# Designing a nanobody against a bacterial cupin

The target is a bacterial cupin type-2 domain-containing protein.

Target sequence: MSDTDVIFRKAGGEFMPTTWGELNWKITGDGTPGAEMTFGTCRINPGERNQLHSHPDCEEILYVVSGDCEHKLGDALYRLEAGDAIRIPRNVRHWARALGTEPLFALIMFSSGARTAVNHEGEGAA

Starting nanobody, numbered sequentially along the chain: QVQLQESGGGLVQPGGSLRLSCAASGTSENSYIDGWYRQAPGKERELVASISRHKLTMLAESVEGRFTISRDNVKNTLYLQMNSLKPEDTAMYYCRDSNTDSWGQGTQVTVSS

Structure prediction before any mutation:
Amino acid sequence: MSDTDVIFRKAGGEFMPTTWGELNWKITGDGTPGAEMTFGTCRINPGERNQLHSHPDCEEILYVVSGDCEHKLGDALYRLEAGDAIRIPRNVRHWARALGTEPLFALIMFSSGARTAVNHEGEGAA
Amino acid sequence: QVQLQESGGGLVQPGGSLRLSCAASGTSENSYIDGWYRQAPGKERELVASISRHKLTMLAESVEGRFTISRDNVKNTLYLQMNSLKPEDTAMYYCRDSNTDSWGQGTQVTVSS
Repeated sequence: MSDTDVIFRKAGGEFMPTTWGELNWKITGDGTPGAEMTFGTCRINPGERNQLHSHPDCEEILYVVSGDCEHKLGDALYRLEAGDAIRIPRNVRHWARALGTEPLFALIMFSSGARTAVNHEGEGAA
Repeated sequence: QVQLQESGGGLVQPGGSLRLSCAASGTSENSYIDGWYRQAPGKERELVASISRHKLTMLAESVEGRFTISRDNVKNTLYLQMNSLKPEDTAMYYCRDSNTDSWGQGTQVTVSS
């Protein structure tokens, strides 16, 4: 076991820009053989939200580091602030929106090293 | 300068299969081809599937169970295996490099009897 298998520096990770912000994947089963969880960060631009989606293969925890969050979970809406967390069960449709003028910055973690996602945005939409 | 080139489109009957490929031509150290999108006439371009370099995936619900996205990190090539094709899948398919915000010219997929 090397240090690169257990220590993941703030400058590292797989940066992935999105139309609403960015993801940075720090720990994955592909990038770190043997990892059983996926861990990363999510930044959502002020006033934006990510797409409505679900994870058929795992549950997620989202922990708010900074910013104000409106989080959809199934049919419910929750307000989250820095220090709050939400558990997102498998297959539950969800999104997060940054409220106010600051970005939402959150930690995201998944109970699978190879988490998948299904995008529900635009289904049946007119 | 990175240019993306899609290939593998064509005319196919409902229930058929196609495999799309997307590769960069030219060179860019920042190239990150990560997604397939499609645009049908009169509709907005929509995400079909995306994949991170660590192979974390997202699929549109309309293609879940039928399409599979994959990538070859050595070749910097993105693939979309499309099975059980339906007329509703008819569209121009584009790959995207999210770091350079670049798009290919697209490859036409037409599903008709």

All structures and binding outcomes here are computer predictions, not measurements.

## Variant 1: M58F

Problem: What does M58F, in the binder's CDR2, do to the starting design?

Solution: Predicted binding is much weaker. Met58 rests against target Gln51, His53, Ala117 and Asn119, while the Phe variant cannot be placed reliably. A rigid ring probably fits poorly where flexible methionine can bend. The starting design remains the running best.

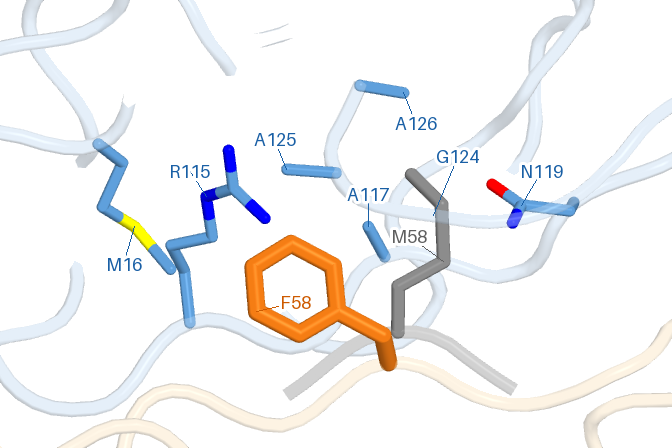
M58F near target Met16, Arg115, Ala117 and Asn119, with the old side chain gray, the new one orange and target residues blue. Dashes in these pictures mark polar contacts in a single prediction; a bond that most other predictions lack is treated as absent in the text.

## Variant 2: L59I

Problem: How does the neighboring edit L59I fare?

Solution: Computed binding goes up. The binder keeps its backbone hydrogen bonds to target Ala117 and Asn119, and Ile59 adds packing against target Val118. Beta-branched isoleucine favors strands, which likely suits this pairing. L59I is carried forward into the running best.

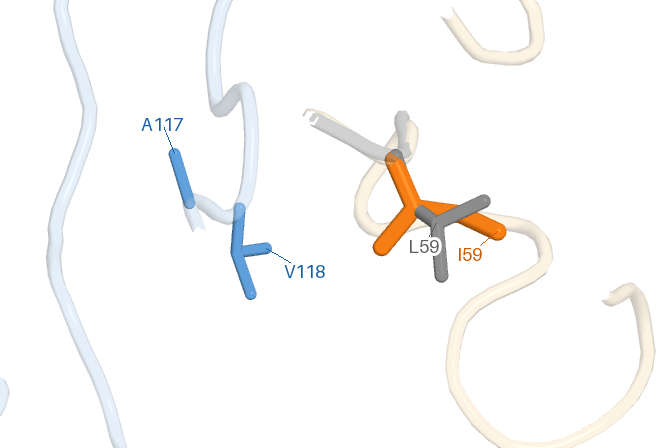
L59I beside target Ala117 and Val118.

## Variant 3: H54F

Problem: What follows from H54F in CDR2?

Solution: The result is a large predicted loss. Phe54 still touches target Thr28 and Gly31 and also contacts target Glu14, but histidine's hydrogen bond to Thr28 disappears. Binder Tyr32 also leaves target Met16 and Pro17. A bulky ring without polar atoms seems ill suited here.

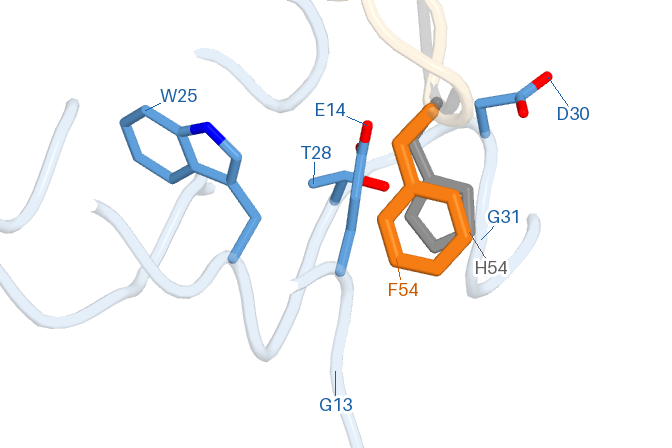
H54F among target Glu14, Trp25, Thr28, Asp30 and Gly31.

## Variant 4: L56F

Problem: What is the effect of L56F in CDR2?

Solution: Computed binding drops sharply. Leu56 nestles against target Trp25, Thr28 and Ala114, and Phe56 additionally reaches Thr38 and Arg115. However, binder Thr57 loses its backbone hydrogen bond to target Arg115, and binder Tyr32 loses target Met16 and Pro17. The ring may push its neighbors out of position.

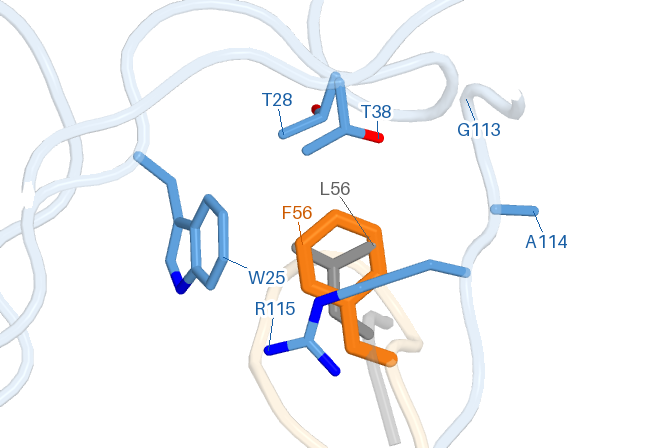
L56F among target Trp25, Thr28, Thr38, Ala114 and Arg115.

## Variant 5: K55P

Problem: How does the design respond to K55P in CDR2?

Solution: Predicted binding is far weaker. Lys55 forms a salt bridge with target Asp30, which uncharged proline merely touches. Binder Leu56 loses target Thr28, and binder Tyr32 loses target Met16 and Pro17. The missing charge and a constrained backbone could both contribute.

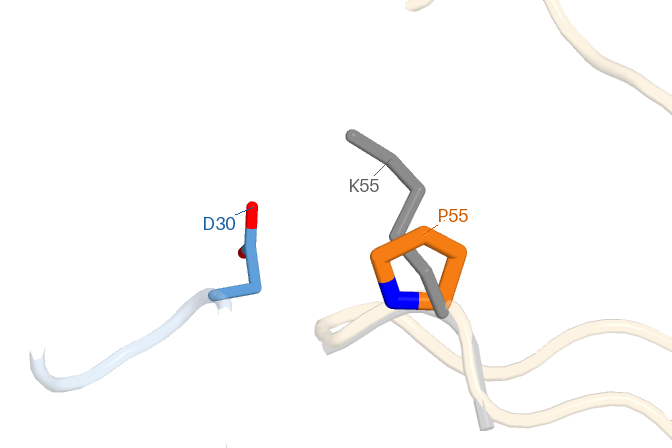
K55P beside target Asp30.

## Variant 6: L56W

Problem: What happens with L56W?

Solution: Computed binding falls steeply, and no dependable bound arrangement emerges. Tryptophan is presumably too large for the space leucine occupies between target Trp25, Thr28 and Ala114.

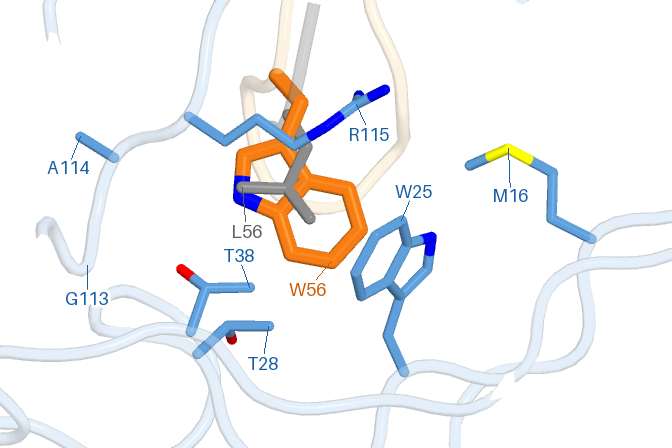
L56W near target Met16, Trp25, Thr28, Thr38 and Ala114.

## Variant 7: L56I

Problem: How does the isomer swap L56I turn out?

Solution: Predicted binding is weaker. Ile56 keeps target Trp25 and Thr28 but trades Ala114 for Arg115. Binder His54 shifts its hydrogen bond from target Thr28 to Asp30. Since the isomers match in size, the position of the branch probably matters.

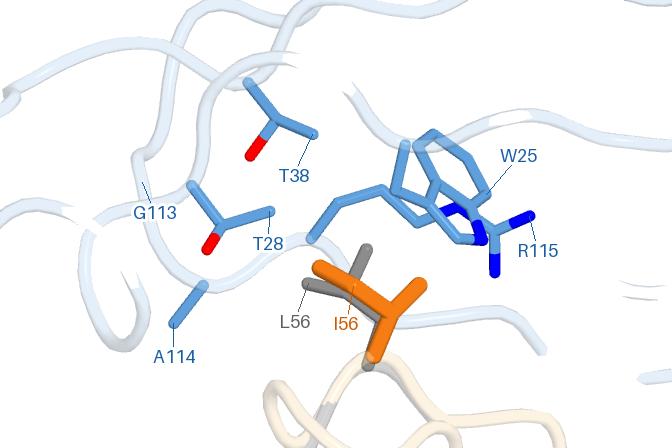
L56I among target Trp25, Thr28, Ala114 and Arg115.

## Variant 8: N99V

Problem: What does N99V do in CDR3?

Solution: Computed binding is essentially unchanged. Asparagine and valine both only graze target Pro17, so polarity here appears to matter little. The running best keeps Asn99.

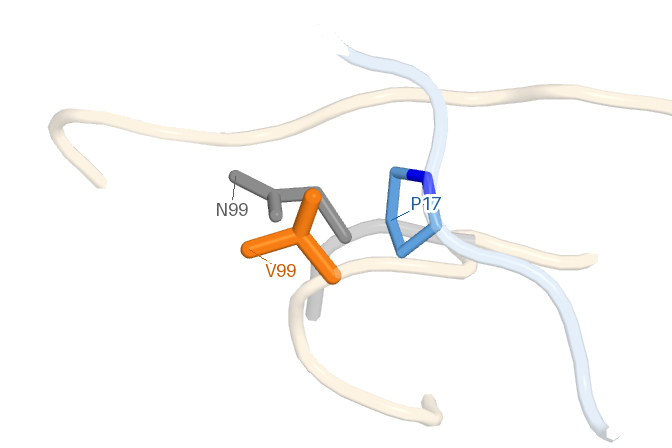
N99V near target Pro17.

## Variant 9: S98E

Problem: What comes of S98E, also in CDR3?

Solution: It brings a predicted loss. Like serine, Glu98 hardly reaches target Pro17. Elsewhere, binder Tyr32 loses target Met16 and Pro17, while binder Ser52 picks up target Glu14 and Met16. The longer, charged side chain may act indirectly, though its own contacts do not show how.

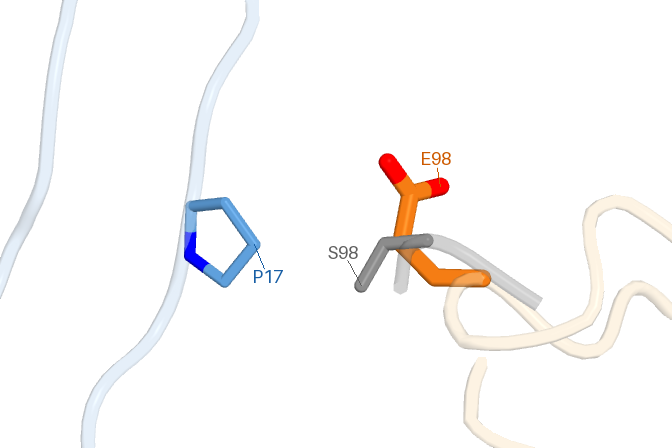
S98E near target Pro17.

## Variant 10: R53P

Problem: How does R53P in CDR2 compare with the running best?

Solution: Computed binding goes down. Both residues lie against target Glu14, but binder Tyr32 loses target Met16 and Pro17, and binder Met58 trades target His53 for Val118. Proline may reshape the loop, and it removes a positive charge beside an acidic residue.

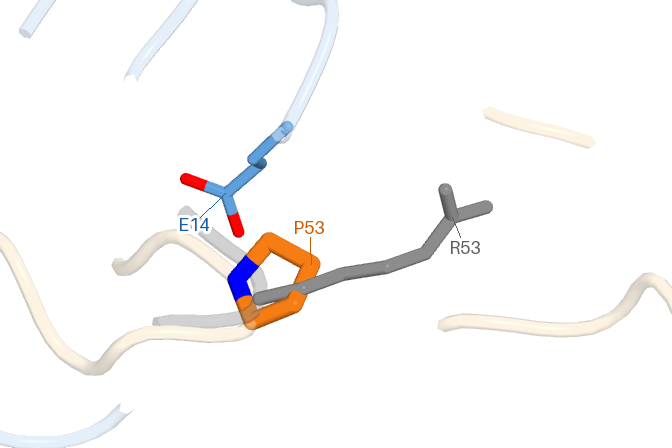
R53P beside target Glu14.

## Variant 11: K55R

Problem: What does K55R change?

Solution: Predicted binding weakens. Arg55 preserves the salt bridge to target Asp30 and adds packing there, yet binder Tyr32 loses target Met16 and Pro17. Positive charge alone is apparently insufficient, and lysine's slimmer tip may fit better.

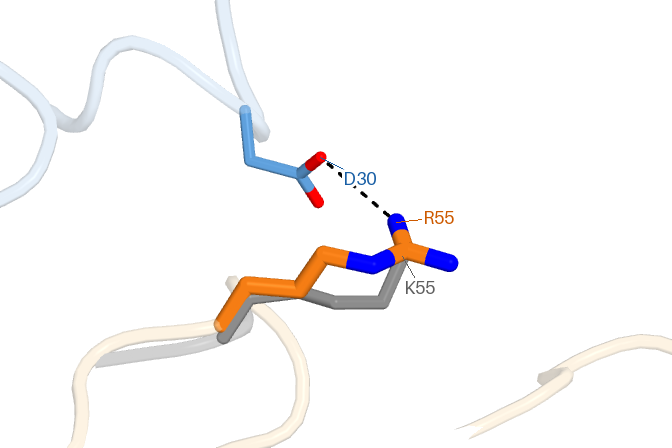
K55R beside target Asp30.

## Variant 12: L56G

Problem: Where does L56G leave the design?

Solution: The predicted loss is large, and the model cannot settle on a trustworthy complex. Glycine has no side chain to set against target Trp25, Thr28 and Ala114. Together with the other edits here, this suggests a site that needs filling in a particular shape.

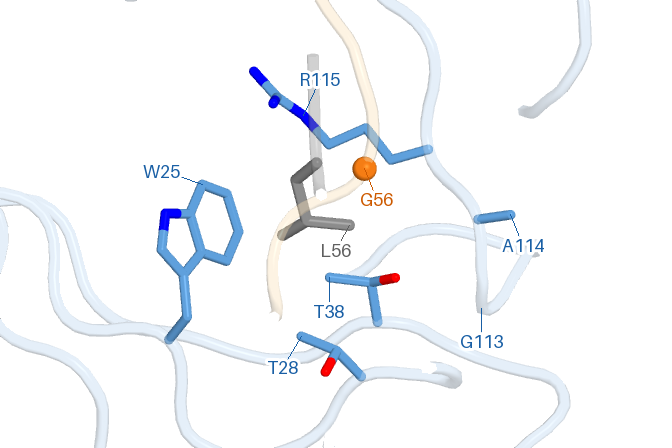
L56G near target Trp25, Thr28, Thr38 and Ala114.

## Variant 13: S98A

Problem: What is the outcome of S98A?

Solution: There is a predicted gain. Ala98, like serine, only brushes target Pro17, but binder Tyr32 now packs against target Glu14. A small nonpolar residue may help Tyr32 settle, although the direct contacts do not explain the gain. S98A joins L59I in the running best.

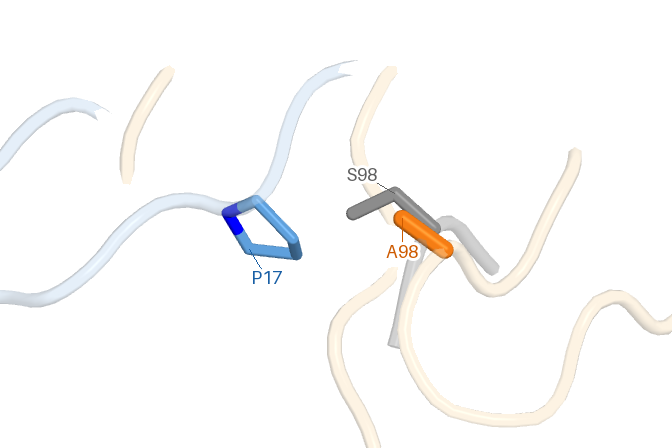
S98A near target Pro17.

## Variant 14: S52D

Problem: How does S52D in CDR2 affect the interface?

Solution: Computed binding goes down sharply. Ser52 hydrogen-bonds to target Glu14, whereas Asp52 bonds to target Trp25 instead. Binder Tyr32 and Arg53 also lose their hydrogen bonds to Glu14. Repulsion between the acidic side chains plausibly breaks up this network.

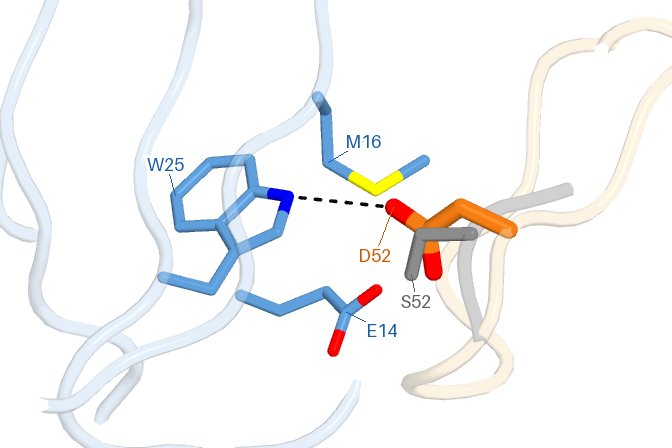
S52D among target Glu14, Met16 and Trp25.

## Variant 15: H54L

Problem: What does H54L do?

Solution: Predicted binding is weaker. Leu54 retains the packing against target Glu14 and Thr28 but cannot make histidine's hydrogen bond to Thr28. Binder Arg53 also loses its backbone bond to Glu14. Nonpolar contact alone seems a poor substitute here.

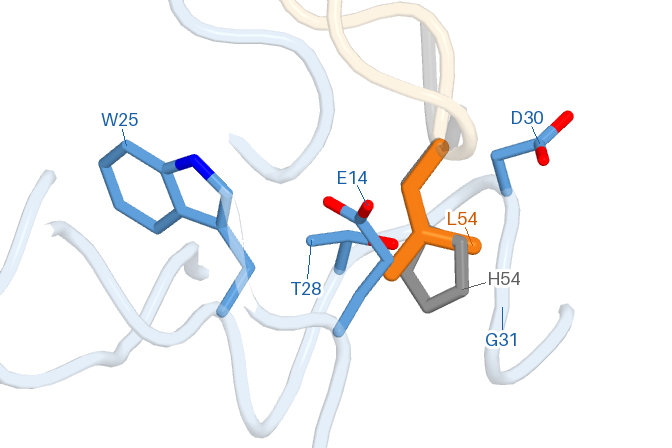
H54L among target Glu14, Trp25, Thr28 and Asp30.

## Variant 16: H54S

Problem: How does H54S fare?

Solution: Computed binding stays about level. Ser54 gives up the hydrogen bond to target Thr28 but still touches it, and bonds to target Glu14 through both side chain and backbone. One polar interaction appears to compensate for another. The running best keeps His54.

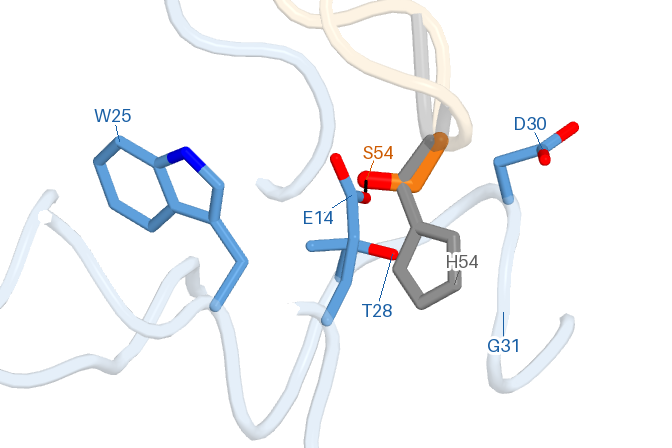
H54S among target Glu14, Trp25, Thr28 and Asp30.

## Variant 17: H54Y

Problem: And what of H54Y?

Solution: Computed binding declines. Tyr54 lies against target Glu14, Thr28 and Gly31 and makes a backbone hydrogen bond to Glu14. The bond to Thr28 is lost, and the hydroxyl finds no target partner. This position seems to favor a polar group closer to the backbone.

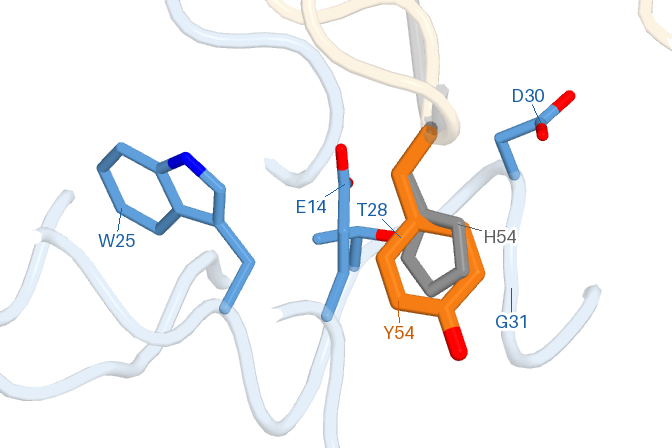
H54Y among target Glu14, Thr28, Asp30 and Gly31.

## Variant 18: I51F

Problem: What results from I51F in CDR2?

Solution: Predicted binding is much weaker, with no credible placement on the target. Ile51 scarcely meets target Met16, so interface contacts do not explain the loss. The ring might disturb the nanobody's own packing beneath CDR2.

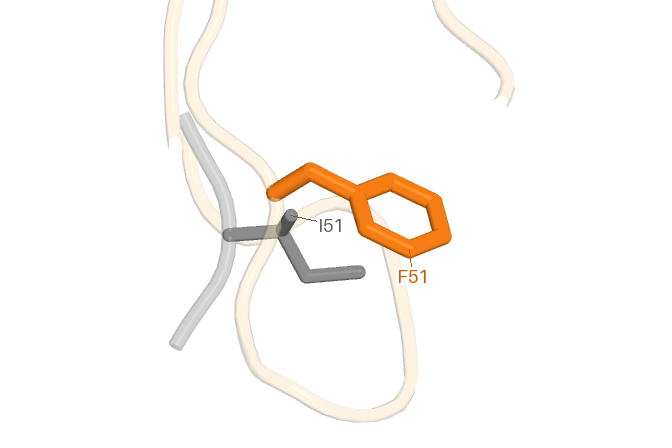
I51F, with no target residue near enough to be drawn.

## Variant 19: L56I

Problem: What does L56I do now that the running best carries Ala98?

Solution: It again gives a predicted loss. Ile56 exchanges target Ala114 for Arg115, and binder His54 loses its hydrogen bond to target Thr28 while gaining contacts with Glu14 and Gly31. The repeat supports a preference for leucine's shape.

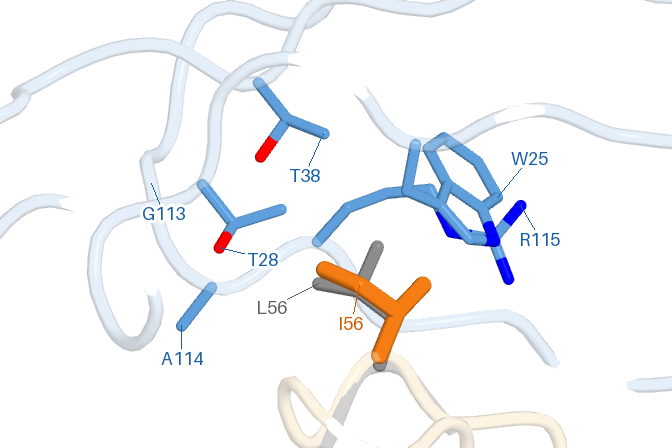
L56I among target Trp25, Thr28, Ala114 and Arg115.

## The overall best

Variant 13, carrying L59I and S98A, is the overall best. Its predicted binding is much stronger than the starting design's, and its interface is modelled with confidence.

Final sequence: QVQLQESGGGLVQPGGSLRLSCAASGTSENSYIDGWYRQAPGKERELVASISRHKLTMIAESVEGRFTISRDNVKNTLYLQMNSLKPEDTAMYYCRDANTDSWGQGTQVTVSS

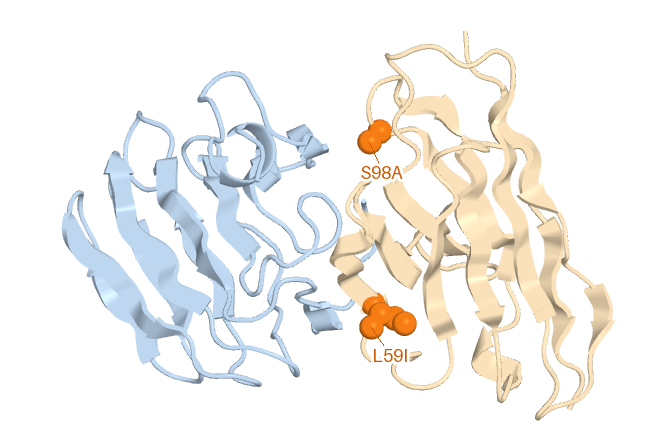
The final complex, with the target pale blue, the binder pale orange and side chains that differ from the start as orange spheres.

## What this target wants from a binder

The predictions favor an interface carried mainly by CDR2. The backbone of binder residues 57, 59 and 61 pairs with target Ala117 and Asn119, with Ile59 packing against target Val118. Binder Glu61, never edited, adds a salt bridge to target Arg93. Flexible Met58 is preferred to phenylalanine. Binder position 56 favors leucine against target Trp25, Thr28 and Ala114, over larger, smaller or differently branched residues.

Around target Glu14, the predictions favor hydrogen bonds from binder Tyr32, Ser52 and the Arg53 backbone. Binder position 54 suits histidine or serine, and position 55 suits lysine opposite target Asp30. Binder Tyr32 also covers target Met16 and Pro17, contacts that vanish in many variants with weaker predicted binding. At the edge of the interface, binder position 98 favors alanine, while 99 accepts asparagine or valine.

The binder edits to avoid, on these predictions, are the aromatic replacements tried at 51, 54, 56 and 58, leucine at 54, proline at 53 or 55, arginine at 55, and acidic residues at 52 or 98. Extra contacts at an edited position do not guarantee a predicted gain, especially when neighboring contacts give way.